The binder, an antibody Fv, covers a patch of strands and adjoining loops on a DUF6894 domain-containing protein from Rhizobiaceae. This surface mixes hydrophobic side chains with charged ones and with exposed backbone.

Target sequence: MPLTEMHRYFFHIRECNGLELDDEGIEFADDVAARFGAISAAKEMVVEAVTCDLKIDGRQLEVMSASGELVAVIPLRSVIKV

Starting Fv: VH: QVQLQESGPGLVKPSETLSLTCTVSGFSVSKANLHWVRQAPGKGLEWLGVIYESGSINYNTPFTSRLTISVDTSKNQFSLKLSSVTAADTAVYYCARAEYGAFEHWGQGTLVTVSS VL: EIVLTQSPDFQSVTPKEKVTITCRASQSIENSLHWYQQKPDQSPKLLIKHADVLESGIPSRFSGSGSGTDFTLTINSLEAEDAATYYCQQVSKDIYTFGQGTKLEIK

Computed backbone of the complex, before any changes:
Amino acid sequence: MPLTEMHRYFFHIRECNGLELDDEGIEFADDVAARFGAISAAKEMVVEAVTCDLKIDGRQLEVMSASGELVAVIPLRSVIKV
Amino acid sequence: QVQLQESGPGLVKPSETLSLTCTVSGFSVSKANLHWVRQAPGKGLEWLGVIYESGSINYNTPFTSRLTISVDTSKNQFSLKLSSVTAADTAVYYCARAEYGAFEHWGQGTLVTVSS
Amino acid sequence: EIVLTQSPDFQSVTPKEKVTITCRASQSIENSLHWYQQKPDQSPKLLIKHADVLESGIPSRFSGSGSGTDFTLTINSLEAEDAATYYCQQVSKDIYTFGQGTKLEIK
């Protein structure tokens, strides 16, 4: 499967009183792929939070491009379907 | 310690090319997002262009035909060339390093005057 | 291109008073808005990043708020050294733009 061009995205975590910056980043083909990756990461974080009795309220992933543009915001609560 | 320092001629004649160099220390020029920003006397800040860590370059729209940004990794420098200058290009020129889209580190700035 | 519009352009302020400066984006930028202080003959200095994150070394009297299109920089108890010009800034589609600036002067 040929990959012609990848771009680095940062999945920052915003909580009630702070922003935890992703200093490594993850490569995706485009903004759409990065958004789907962030939804998947948010689901994993929700599963971990439930398993470890951790809070999910007020937490969100902020998907940032290499330029510093915020391309998506994924509240952890939003990936829970009820 | 991250530092950036602009250098170049302070006076340039109209129609000539303005050429500036930014020498960086405390980091490799190839491992940062580096920008040029200018400020005309008494005016606001104007972004000129960026060279990303990836090597990608983007220029502000009014400057695409006149502006060149380049990197010299061996000297740990990056440079600006602005062709066909006029009095409107008189400004303090800053180099800056951005982190996550915010300009966290700035050079001291250098005034370039375009005058006969 | 996103336009950032600051208000006011000028403000004459009294020490120890609360000061607010606004920045409005022409379209949503979520919380990707940064604030700078520039004193005469100095380089800009980053104050607030990502709308509300205080940069290291910046006094706690400075704070930022807002998201989407409307953002505020607040100085809770103005000090004399806060007389400066303040700029907001954002990036969208690889274009970086600044607001036009807000100059604060001491009465």

The target's strands contribute F10, H12, R14, L19, E62, M64 and V73, and its loops contribute L21 to D23 and A66 to L70. Binder residues carry the prefix H: (heavy chain) or L: (light chain), while target residues have none. Numbering runs sequentially along each chain rather than by an antibody scheme.

All structures and binding changes here are computed, not measured. Each variant is compared with the reference, the best design so far, which is initially the starting Fv.

## Variant 1: L:K93→R

L:K93→R, in CDR-L3, is predicted to impair binding severely. The lysine makes a backbone hydrogen bond to target E69, whereas the arginine variant cannot be placed reliably on the target. Arginine keeps both the backbone and the positive charge, so this contact does not explain the loss.

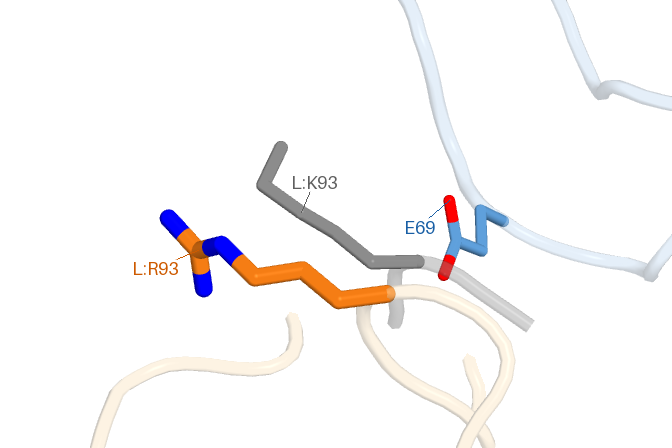
L:K93→R beside target E69, with the old side chain in gray, the new one in orange and the target in blue. Each close-up shows one of several predicted models, with close polar atoms joined by dashes; only those that persist from model to model count as bonds in the text.

## Variant 2: L:V91→K

With L:V91→K, also in CDR-L3, predicted affinity decreases sharply. Valine rests against target S67, G68 and E69, and no dependable complex emerges with lysine. A long, charged side chain probably fits poorly so close to this loop.

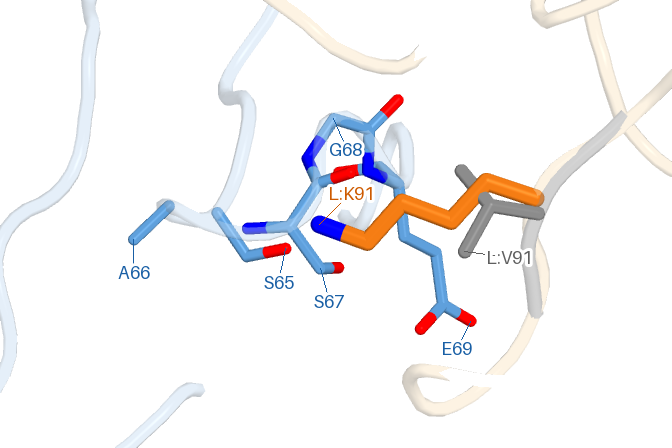
L:V91→K, laid onto the reference pose, beside target residues S65 to E69.

## Variant 3: L:D94→Q

The CDR-L3 substitution L:D94→Q is computed to be highly unfavorable. Aspartate only grazes target S67, and the glutamine variant's position is uncertain. So slight a contact cannot account for the result, although aspartate might help shape its own loop.

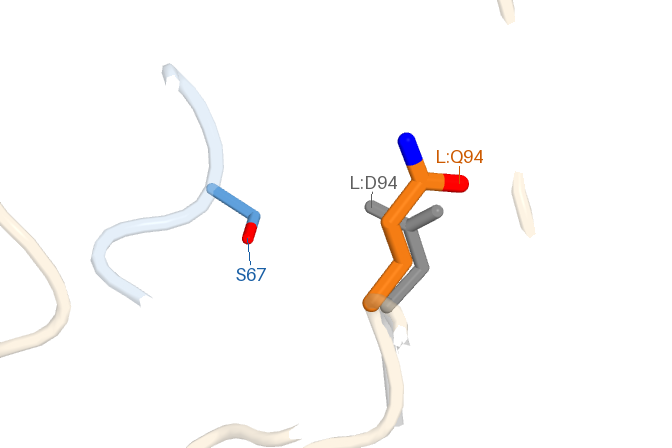
L:D94→Q near target S67, overlaid on the reference pose.

## Variant 4: H:Y100→F

In CDR-H3, H:Y100→F is predicted to be strongly deleterious. Tyrosine lies against target F10, H12, L21 and M64 and hydrogen-bonds to the backbone of D22. Phenylalanine lacks only the hydroxyl yet yields no reliable binding mode, which suggests that the ring needs a polar anchor.

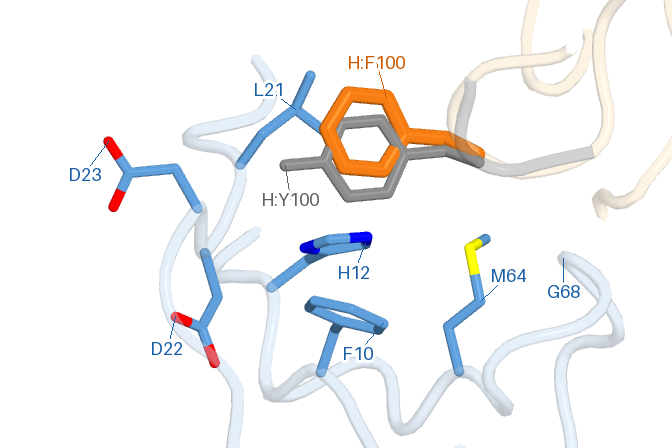
H:Y100→F on the reference pose, among target F10, H12, L21, D22 and M64.

## Variant 5: H:Y100→M

The modelled interface deteriorates greatly with H:Y100→M, and the new contacts cannot be assigned with confidence. Methionine is hydrophobic, like target F10, L21 and M64, but it probably replaces neither the flat ring of tyrosine nor its hydrogen bond to D22.

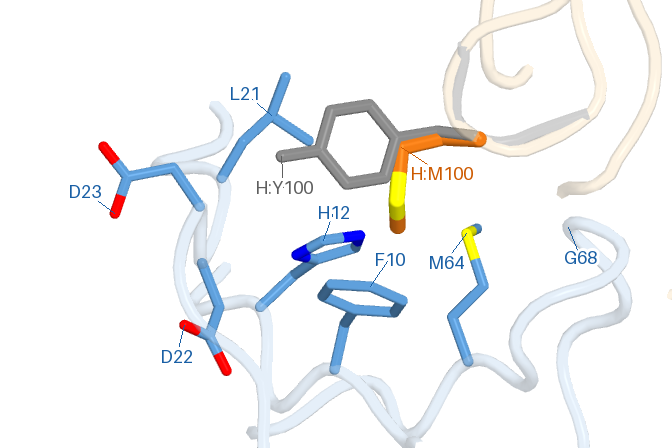
H:Y100→M on the reference pose, with target F10, H12, L21, D22 and M64.

## Variant 6: L:K93→D

The charge reversal L:K93→D is computed to be very unfavorable. The reference has a backbone hydrogen bond to target E69 here, while the variant has no well-defined placement. Repulsion from E69 is conceivable, but arginine also fares badly, so charge alone cannot explain the preference for lysine.

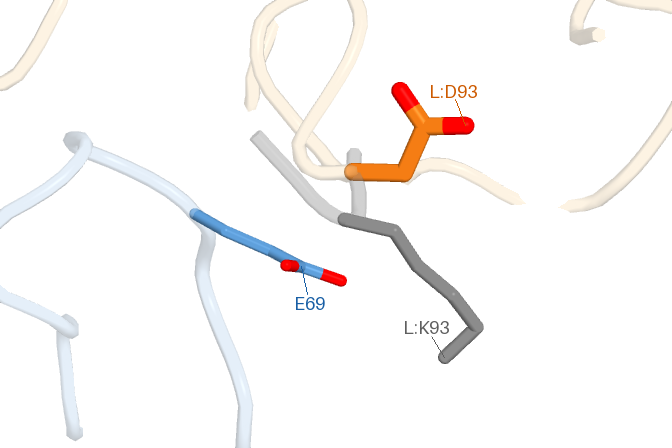
L:K93→D beside target E69, superimposed on the reference pose.

## Variant 7: L:Y96→R

L:Y96→R, in CDR-L3, brings a large decrease in predicted affinity. Tyrosine hydrogen-bonds to the backbone of target S67, and with arginine the arrangement of the complex is unresolved. Arginine can also donate hydrogen bonds, but a rigid, neutral ring may position its donor better.

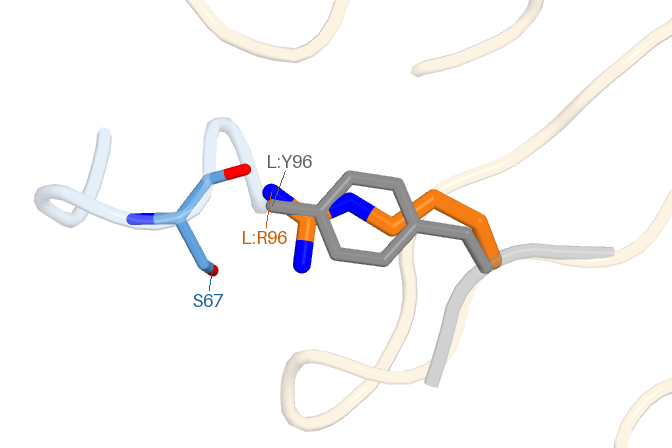
L:Y96→R and target S67, shown in the reference pose.

## Variant 8: L:V91→R

L:V91→R is predicted to be severely deleterious. Valine's packing against target S67, G68 and E69 gives way to a complex too uncertain to interpret. Together with the lysine variant, this suggests a site suited to a compact, nonpolar residue, though size and charge are not tested separately.

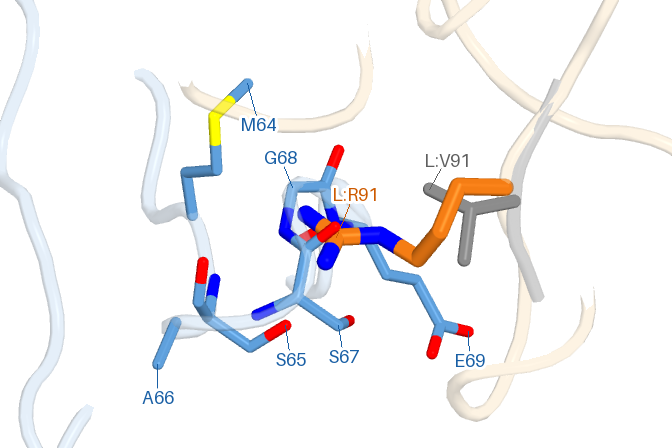
L:V91→R, laid onto the reference pose, beside target residues M64 to E69.

## Variant 9: L:E30→G

In CDR-L1, L:E30→G is predicted to impair binding greatly, so the starting Fv remains the reference. Glutamate leans on target L70 and V73, whereas the glycine variant has no trustworthy placement. Removing the side chain presumably forfeits that packing and may also loosen the loop.

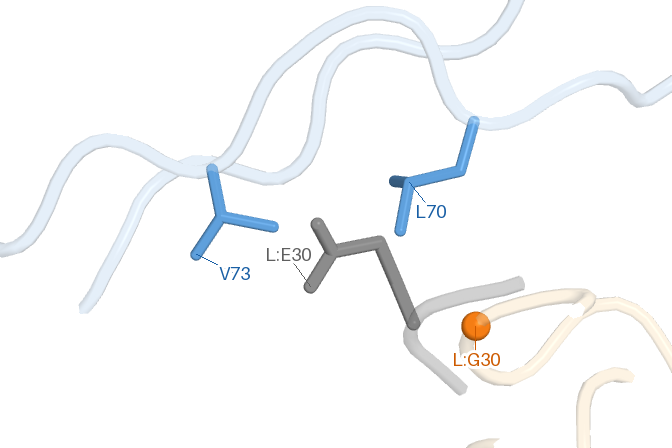
L:E30→G opposite target L70 and V73.

## Variant 10: H:Y100→H

H:Y100→H is predicted to be beneficial, and this variant becomes the reference. Histidine keeps the packing against target F10, H12, L21 and M64, and it hydrogen-bonds to D23 in place of the backbone of D22. Elsewhere, L:E30 loses contact with V73.

Like tyrosine, and unlike phenylalanine or methionine, histidine combines a flat ring with a good hydrogen-bonding group. Its shorter reach may suit the acidic edge of this patch better.

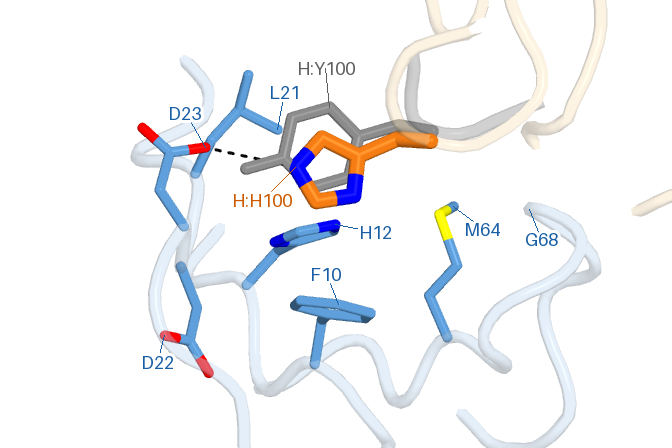
H:Y100→H among target F10, H12, L21, D22, D23 and M64.

## Variant 11: L:N31→T

The modelled interface improves with L:N31→T in CDR-L1, which is carried forward alongside H:H100. In the reference, asparagine rests against target R14 and hydrogen-bonds to E62. Threonine keeps both interactions and adds a hydrogen bond to R14. A hydroxyl can both donate and accept, which plausibly suits a position between a basic and an acidic residue.

Nearby changes may also contribute: L:E30 regains V73, L:V91 gains packing against E69, and L:S92 forms a hydrogen bond to E69.

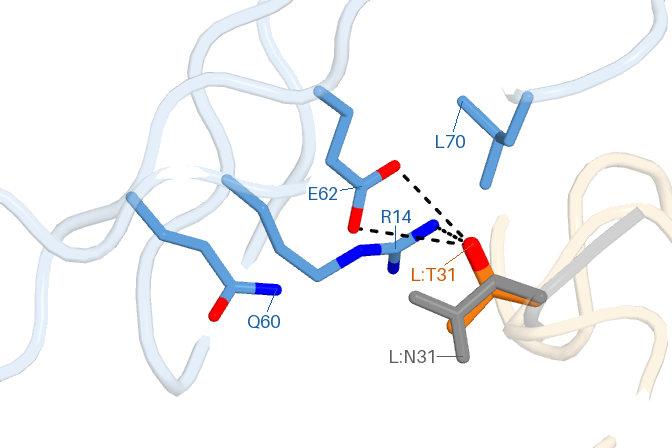
L:N31→T with target R14, Q60, E62 and L70.

## Variant 12: H:N33→F

H:N33→F, in CDR-H1, is computed to be strongly unfavorable and is not kept. Asparagine hydrogen-bonds to the backbone of target A66, whereas phenylalanine merely lies against that residue. L:D94 gains a hydrogen bond to S67, but H:H100 loses its bond to D23. The bulky ring appears to remove one polar anchor and disturb another.

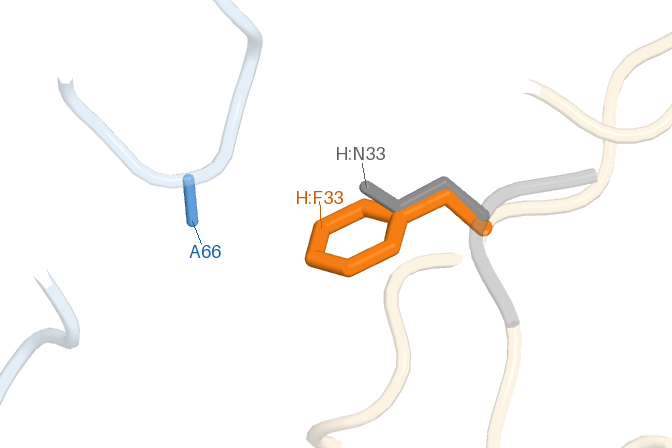
H:N33→F next to target A66.

## Variant 13: L:S32→N

Predicted affinity decreases with L:S32→N in CDR-L1, so serine stays. Serine only brushes target M64, G68, E69 and L70, while asparagine hydrogen-bonds to the backbone of G68 and packs against L70. However, L:V91 loses its packing with S67 and E69, and L:S92 loses its bond to E69. The larger residue seems to gain its contacts at the expense of CDR-L3.

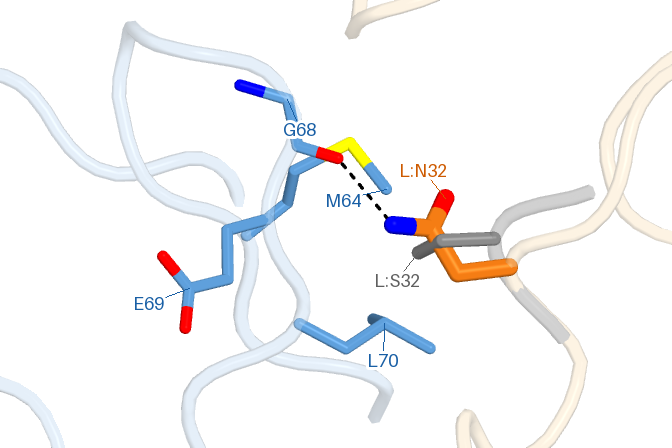
L:S32→N beside target M64, G68, E69 and L70.

## Variant 14: L:T31→S

L:T31→S is predicted to be neutral, and the reference retains threonine. Serine preserves the hydrogen bonds to target R14 and E62 but gives up the packing against R14. The shared hydroxyl therefore appears to matter more than the methyl group of threonine.

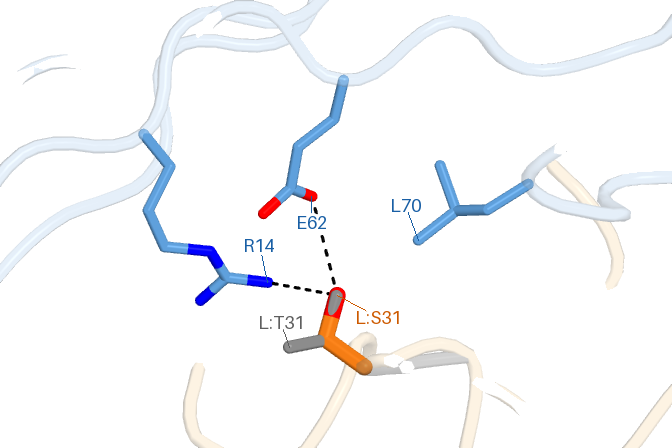
L:T31→S with target R14, E62 and L70.

## Variant 15: L:E30→V

L:E30→V is predicted to improve binding and joins the reference. Valine touches the same target residues as glutamate, L70 and V73, so the difference probably lies in the quality of the contact. Valine offers these hydrophobic partners a nonpolar surface without an accompanying charge, whereas glycine offers no side chain at all.

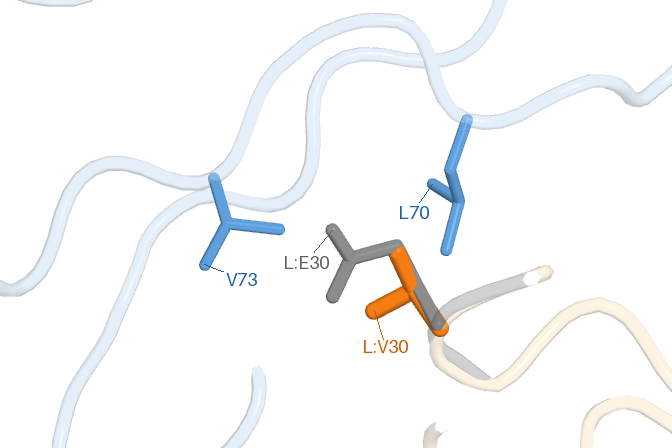
L:E30→V opposite target L70 and V73.

## Variant 16: H:H100→I

With H:H100→I, the modelled interface deteriorates sharply, and histidine is retained. Histidine packs against target F10, H12, L21 and M64 and bonds to D23, while the isoleucine variant cannot be positioned with any certainty. Branched and wholly nonpolar, isoleucine lacks the polar ring that this site seems to prefer.

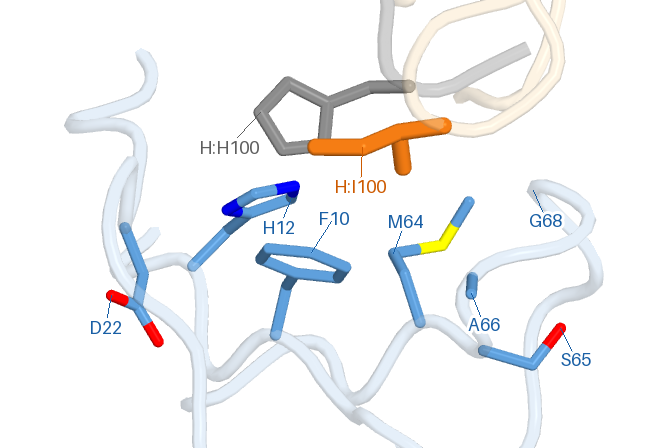
H:H100→I among target F10, H12, D22, M64 and A66.

## The resulting design

The best design combines H:Y100→H + L:N31→T + L:E30→V. Its predicted binding is far better than that of the starting Fv, and its interface is modelled with confidence.

Final Fv: VH: QVQLQESGPGLVKPSETLSLTCTVSGFSVSKANLHWVRQAPGKGLEWLGVIYESGSINYNTPFTSRLTISVDTSKNQFSLKLSSVTAADTAVYYCARAEHGAFEHWGQGTLVTVSS VL: EIVLTQSPDFQSVTPKEKVTITCRASQSIVTSLHWYQQKPDQSPKLLIKHADVLESGIPSRFSGSGSGTDFTLTINSLEAEDAATYYCQQVSKDIYTFGQGTKLEIK

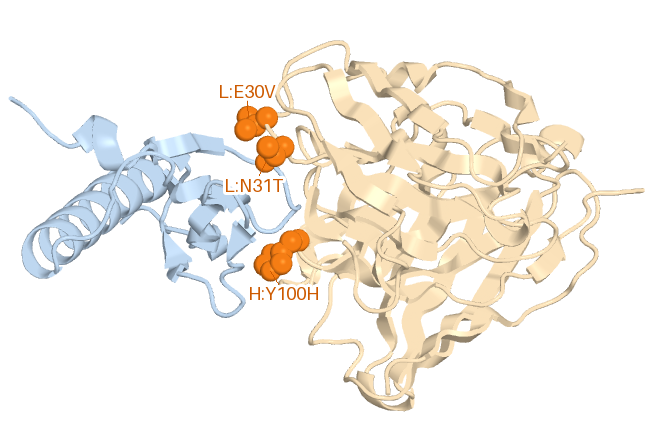
The whole final complex, with the target in pale blue, the binder in pale orange and the side chains that differ from the start as orange spheres.

## What the target asks of a binder

At H:100, the predictions favor a ring that can hydrogen-bond, with histidine ahead of tyrosine, to cover target F10, H12, L21 and M64 and reach the neighboring acidic loop. At L:30 they favor a compact hydrophobic residue against L70 and V73. At L:31 they favor threonine or serine, whose hydroxyl links R14 and E62.

The target loop from A66 to L70 is held largely through hydrogen bonds, with H:N33, L:Y96 and, in the final model, L:S32 bonding to its backbone. L:S92 and L:K93 engage E69, while L:V91 and H:Y52 supply packing. In CDR-L2, L:D52 forms a salt bridge with R14, and L:H50 and L:V53 cover L19, although no variant tests these positions.

The predictions argue against nonpolar replacements at H:100, long basic residues at L:91, arginine at L:96, glycine at L:30, and the added bulk of phenylalanine at H:33 or asparagine at L:32. They also favor keeping L:K93 and L:D94, which are more sensitive than their modelled contacts suggest.